# Substitutions at the interface of a minibinder with an XRE family regulator

The target is an XRE family transcriptional regulator from *Bifidobacterium pseudolongum*.

Target sequence: MSETTTVSFRTDREVKEEAKALFESMGMDLSTALNVFLRQSILDNGMPFTIMRERPANIKARRQVDSA

Starting minibinder sequence: SEEEEEEAERIARLVARLAEVLARFARAFLAYVAYHVAGSPVAVRAYRRAYPNEGENQRELQAVRRQLPGVTYTIDVVDKGDEIEVRVDYTPPQ

Predicted complex (target, then binder):
Amino acid sequence: MSETTTVSFRTDREVKEEAKALFESMGMDLSTALNVFLRQSILDNGMPFTIMRERPANIKARRQVDSA
Amino acid sequence: SEEEEEEAERIARLVARLAEVLARFARAFLAYVAYHVAGSPVAVRAYRRAYPNEGENQRELQAVRRQLPGVTYTIDVVDKGDEIEVRVDYTPPQ
């Protein structure tokens, strides 16, 4: 005998459609991609990858200054 | 018994917190993928809004999971069109 808890959220349509298109181009539907991601996040106790960090915006500006 | 009912209620609240954290992770993932694929200003802003407190979301996930030892649960995610639904099924303690 099991219980179910559900949380739903609305997404930015453009954001969802772009993500969906990416995974469908690889033969994977969005629900499957999200399931894999969340299960991995549980296993890792957090985001399962480190590429979430944004690169510093000043990298390009510094290169321009240095190359002058 | 009353003790069993109180424990079941506590577990239910913890599972609800887990589902909410997972929904935040799912939202951040969608924004991340769109940001890195499309590179559009809309996706960049959505990503920053969805994941402004990465460390806090991670700590909350850890905190909830530490309080759920011995509870078996499964997670499912469904694209329902205009919404994404995160479902957590679990067996209440006896």

All structures and effects on binding described here are computed predictions, not laboratory measurements.

## The first helix and its surroundings

The first variant combines F25V, F29M and G81D and is predicted to be tolerated, scoring level with the template, the best design so far. On the binder's first helix, V25 keeps target F37 and reaches L38 but gives up S41, G46 and M47, while M29 exchanges target F49 for M52. Loop residue D81 retains the backbone hydrogen bond to target K16. The starting design remains the template.

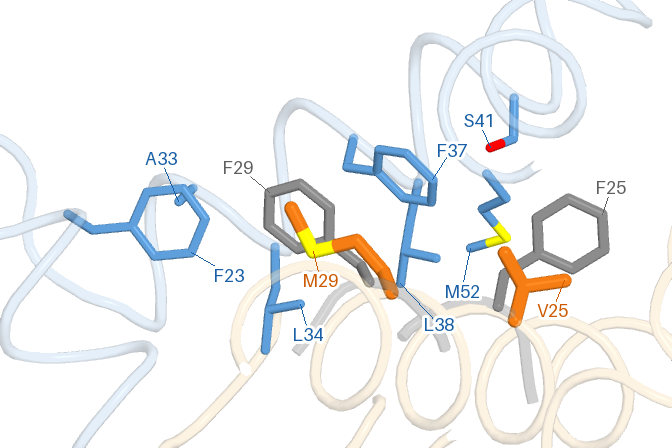
F25V and F29M near target F23, L34, F37, L38 and M52, with old side chains gray, new ones orange and target residues blue. Here and below, any dashes link polar atoms that lie close in one sampled model; a bond that most other predictions lack is treated as absent in the text.

F25H, Y47L and E85L together also leave predicted binding unchanged and are not kept. Binder H25 still meets target F37 and M47. On the second helix, L47 lacks the tyrosine hydroxyl and loses the hydrogen bond to the target M52 backbone, while strand residue L85 adds target S8 to its contact with T6.

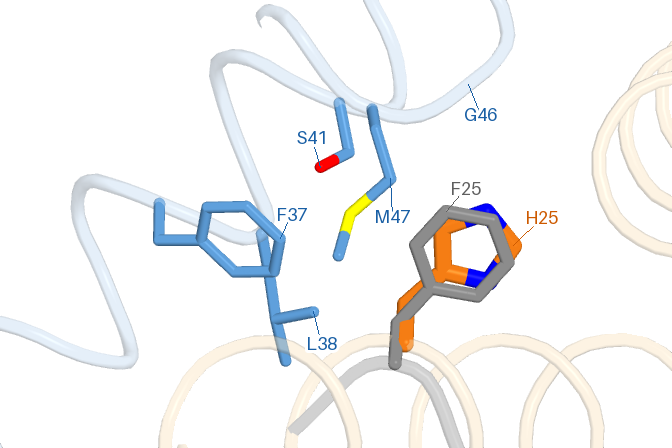
F25H beside target F37, L38, S41, G46 and M47.

F25M alone is predicted to improve binding and becomes the template. The phenylalanine lay against target F37, S41, G46 and M47, whereas methionine keeps only M47 in this model. The contacts do not explain the gain, although a flexible hydrophobic chain may fit here more easily than a rigid ring.

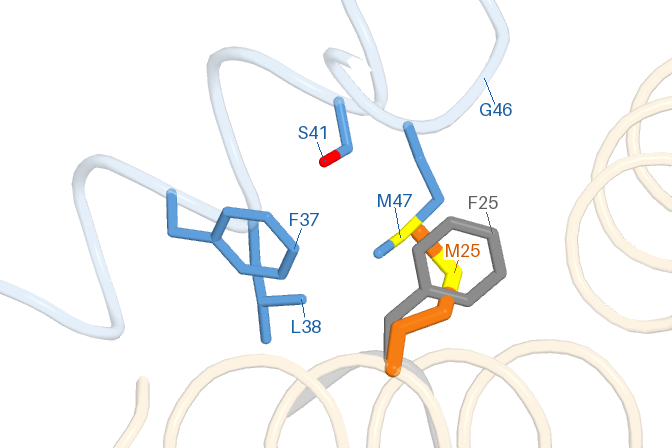
F25M with target F37, L38, S41, G46 and M47.

R48E, on the second helix, is predicted to be neutral and is not retained. The arginine grazed target I59, and the glutamate rests against P56. Neither forms a salt bridge here, which may be why reversing the charge matters little.

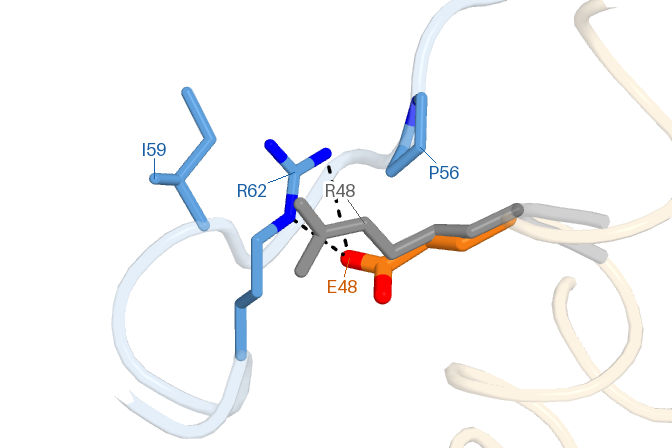
R48E near target P56, I59 and R62.

The pair E20D and A34Q scores below the template and is discarded. Binder position 20 only brushes target V7 with either acid. Q34 keeps the alanine's contact with target V15 and adds a hydrogen bond to E18, but binder V33 loses target A19 and L22, and binder A38 loses E18. The longer side chain may hold the helices apart, though it is not tested alone.

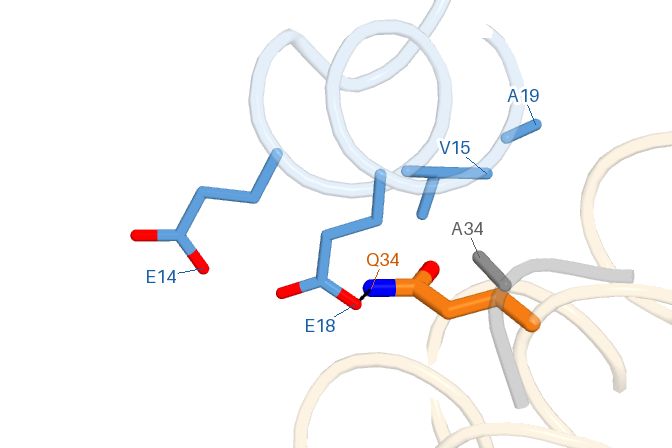
A34Q among target E14, V15, E18 and A19.

## The strands and the adjoining helical face

A16R with I75T is predicted to be advantageous, and both substitutions enter the template. On the first helix, R16 reaches target T5, which alanine hardly met. On the first strand, T75 gives up the isoleucine's contacts with target L38 and I42 and its backbone hydrogen bond to R39. The arginine's reach may outweigh these losses, but the two contributions cannot be separated.

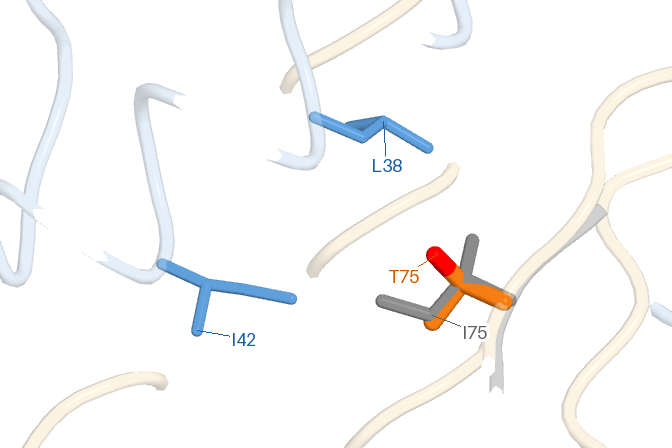
I75T beside target L38 and I42.

Combining L30T, Y35D and V77N is predicted to impair binding severely, so the template stands. Binder T30 loses the leucine's firm contacts with target F9 and L34. N77 forms hydrogen bonds with target S31 but abandons L38 and the backbone bond to N35. Binder D35, replacing a tyrosine with little contact, gains a salt bridge to target R55. The new polar bonds probably cannot repay the loss of hydrophobic packing.

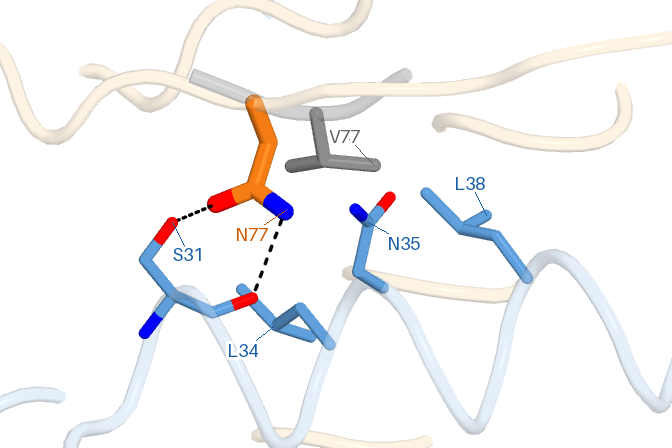
V77N with target S31, L34, N35 and L38.

The variant carrying R27W, A28Q and V86G scores far below the template and is dropped. Binder W27 extends from target F9 to T11, D12 and V15, and Q28 comes just within reach of target I51. G86, on the second strand, preserves the backbone pairing with target V7 but has no side chain to cover F9 and L38. Binder A26 and L30 also lose F9. A cavity, a more flexible strand or displacement by the tryptophan could each contribute.

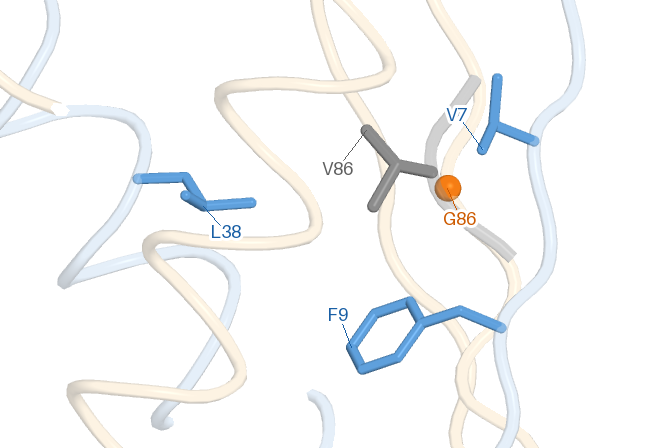
V86G near target V7, F9 and L38.

## The second helix

L61F alone leaves the prediction essentially unchanged and is not adopted. The leucine skimmed target S41, N45 and G46, whereas the ring settles against these and I42. Wider contact is evidently insufficient here, perhaps because much of this surface is polar.

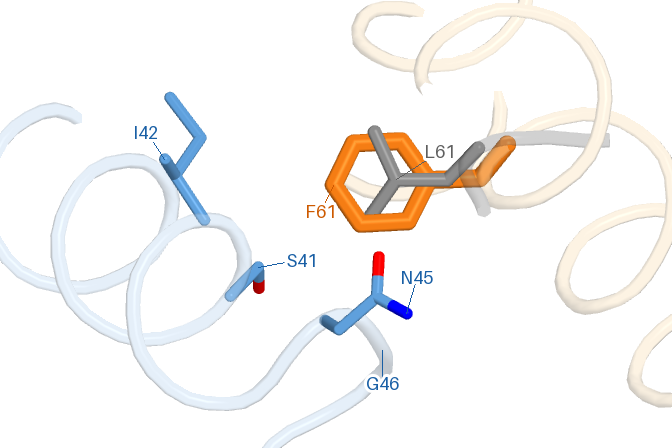
L61F against target S41, I42, N45 and G46.

L22M, V44T and R65L are jointly predicted to be tolerated, without displacing the template. Binder M22, on the first helix, preserves contact with target L38 and I42, and position 44 stays clear of the target. L65 remains against target I42 and N45 but cannot make the arginine's hydrogen bonds to them, which therefore appear dispensable.

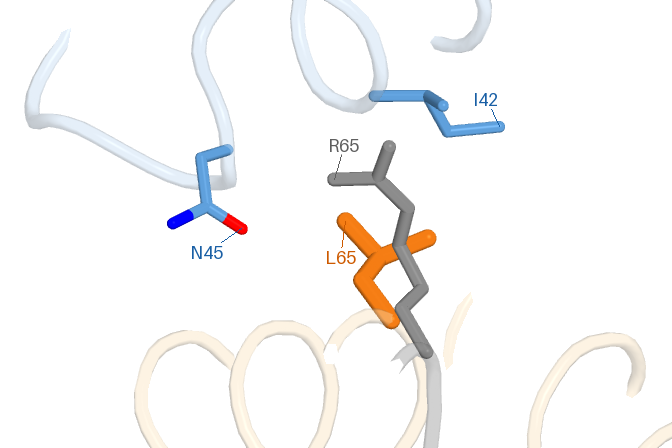
R65L beside target I42 and N45.

V42A scores level with the template and is set aside. The shorter binder side chain keeps target E14 and loses D12. A hydrophobic group probably gains little from these acidic neighbours.

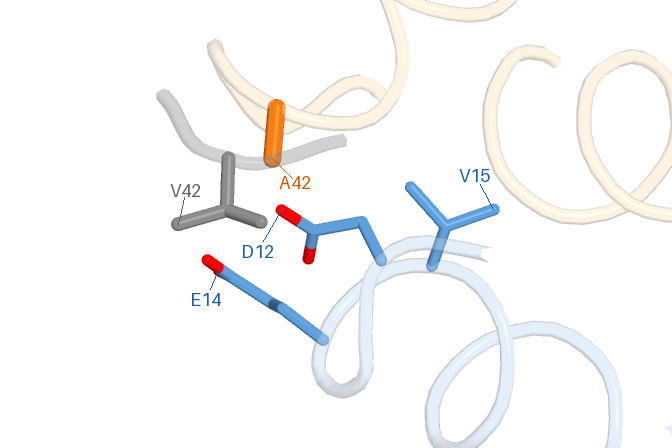
V42A near target D12, E14 and V15.

Together, P52D, E54Q and L61F score above the template, and all are carried forward. Binder position 52 makes no lasting contact as either residue. Binder Q54, whose predecessor only grazed target M47, now lies against target I51 and hydrogen-bonds to its backbone, as an amide donor can. F61 again covers target S41, I42, N45 and G46. Since L61F alone was neutral, the gain appears to need at least one of the other substitutions, through the new bond or perhaps the removal of proline from the helix.

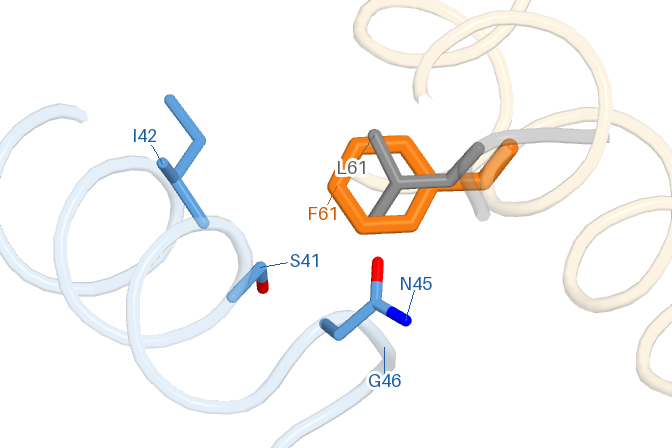
L61F with target S41, I42, N45 and G46.

## Positions across both helices and the second strand

A28G has no appreciable predicted effect and is not kept. The alanine, on the first helix, had only glancing contact with target M47 and I51, so the glycine apparently has little to lose.

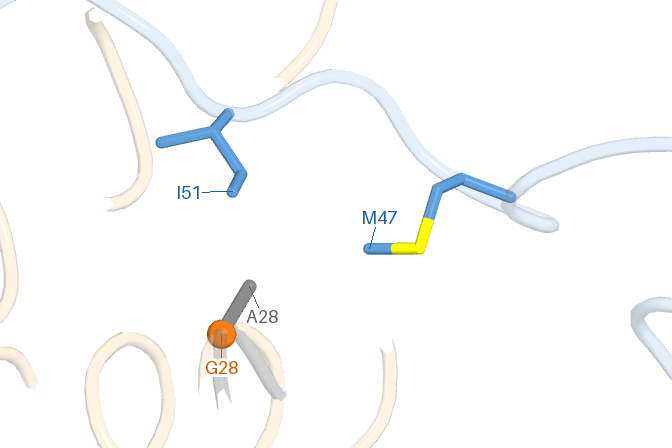
A28G near target M47 and I51.

The combination of E20R, V33A and R65L is predicted to be tolerated, and the template is unchanged. Binder position 20 meets target V7 with either charge. A33 keeps target A19 and F23 but no longer reaches target L22, and L65 retains N45 while losing I42 and the arginine's hydrogen bonds. These positions seem to have some latitude.

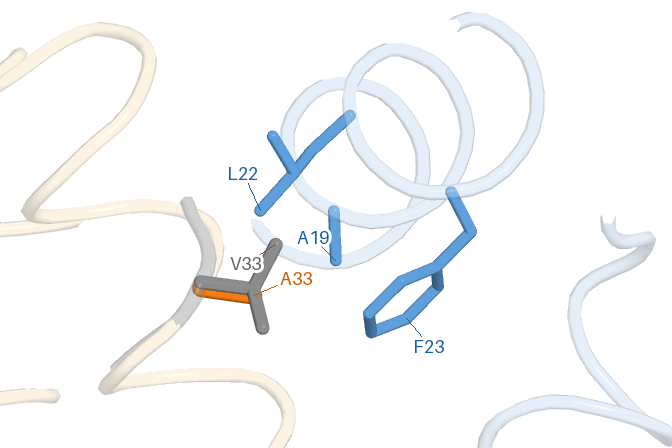
V33A facing target A19, L22 and F23.

M25F, Q54E and F61L, which restore starting residues, are predicted to be damaging and are rejected. Binder F25 adds target S41 and G46 to the methionine's F37 and M47, while L61 retreats to N45 alone. Binder E54 still touches target I51 but loses the hydrogen bond to its backbone. The result agrees with the earlier preference for methionine and a possible role for glutamine, without isolating either.

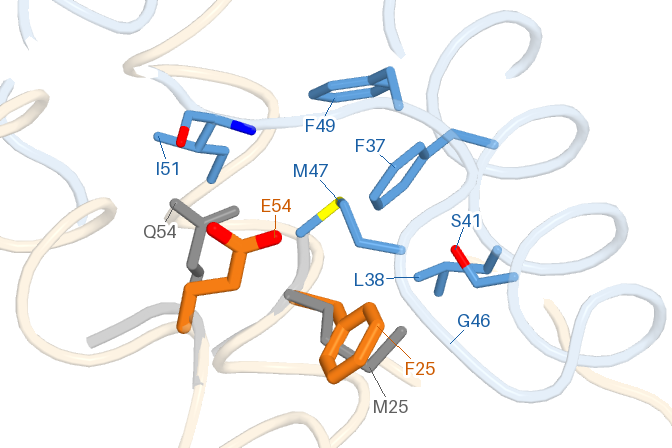
M25F and Q54E with target F37, S41, G46, M47, F49 and I51.

With R27Q, V42A and V88L, the design scores alongside the template, which stays in place. Binder Q27 reproduces the arginine's contact with target F9 and its hydrogen bond to the R10 backbone, suggesting that the charge is unnecessary. Binder A42 shifts from target D12 to E14. L88 keeps the strand pairing with target T5, which uses only backbone atoms.

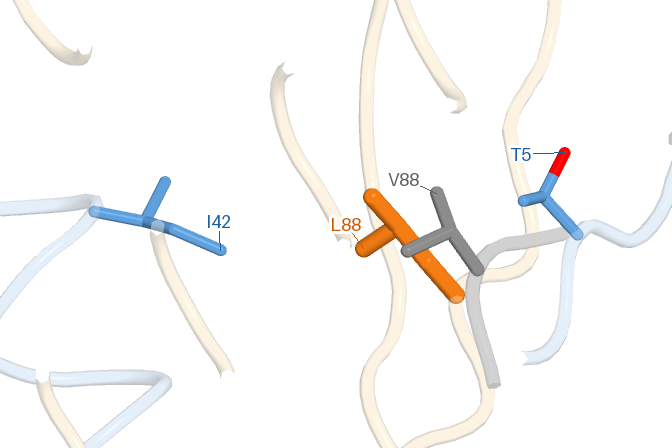
V88L near target T5 and I42.

E20K and A50F together are predicted to impair binding and are not carried forward. Binder K20 maintains contact with target V7, and F50 presses against target M47 and I51, where alanine only brushed I51. Elsewhere, binder Y35 loses its hydrogen bond to the target R55 backbone, although neutral variants can lose it too. Because arginine was accepted at position 20, crowding of the target loop by the ring is the likelier, though unproven, cause.

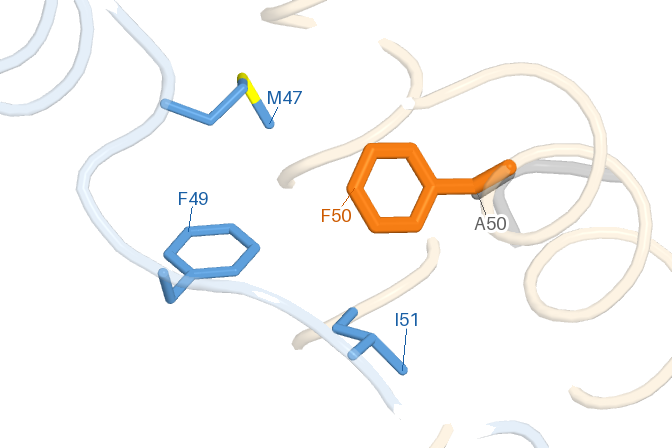
A50F beside target M47, F49 and I51.

Y32R, A43E and P92A are predicted to be neutral as a set and are not adopted. Binder R32 keeps target F49 but approaches the like-charged R55. E43, replacing an alanine with marginal contact, sits near the acidic target E14 and E18, and A92 loses a faint contact with target M1. Solvent may screen the repulsions at these edges.

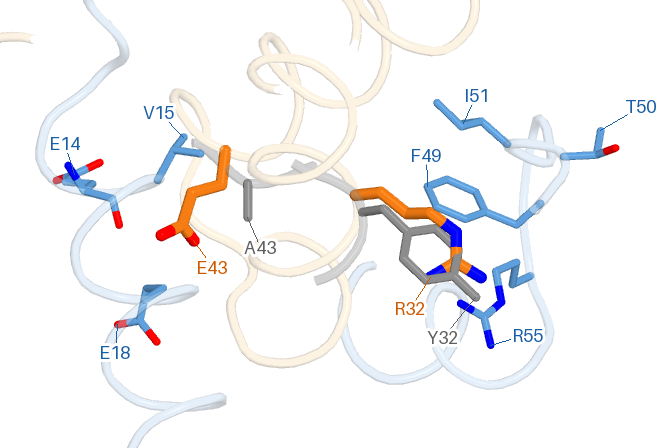
Y32R and A43E with target E14, E18, F49, I51 and R55.

Y32F with Y51W scores no differently from the template, which is retained. Binder F32 still meets target F49, and W51 covers target I51, M52 and R53 as the tyrosine did. Neither hydroxyl seems necessary when an aromatic ring remains.

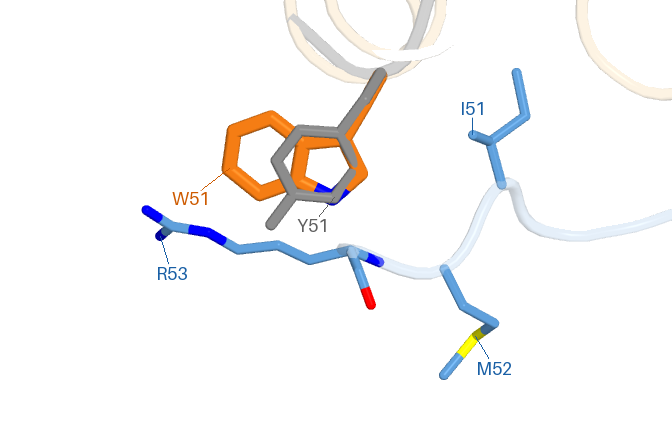
Y51W against target I51, M52 and R53.

## What the target wants from a binder

The best design carries A16R, F25M, P52D, E54Q, L61F and I75T. It scores far above the starting design, and its interface is predicted with confidence.

Final sequence: SEEEEEEAERIARLVRRLAEVLARMARAFLAYVAYHVAGSPVAVRAYRRAYDNQGENQREFQAVRRQLPGVTYTTDVVDKGDEIEVRVDYTPPQ

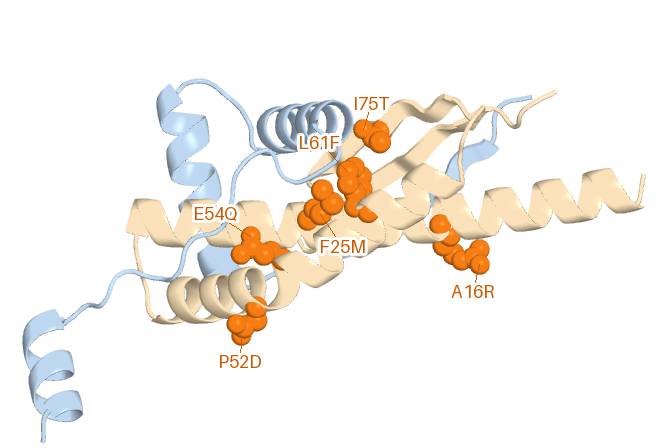
The final complex, with the target pale blue, the binder pale orange and side chains that differ from the start as orange spheres.

The predictions favor a binder whose strand residues I84, V86, V88 and Y90 pair with the backbone of target F9, V7, T5 and E3. Beside this strand, target F9, F23, L34, F37 and L38 call for hydrophobic partners, supplied by binder L22, M25, A26, F29, L30, V77 and I84. Methionine at binder position 25 is the only substitution predicted to help in isolation.

Around this core, the favored design has arginine at binder position 16 reaching target T5, threonine at 75, and glutamine at 54 bonding to the target I51 backbone, with aspartate at 52 and phenylalanine at 61. Each is supported only as part of a group. Binder positions 32, 42, 48 and 65 appear more permissive.

The predictions argue against polar residues at binder positions 30 and 77, glycine at 86 together with tryptophan at 27, and enlargement of the alanines at 34 and 50, although all these warnings come from combined substitutions. Overall, they favor preserving the hydrophobic core and the strand pairing over adding contacts at their expense.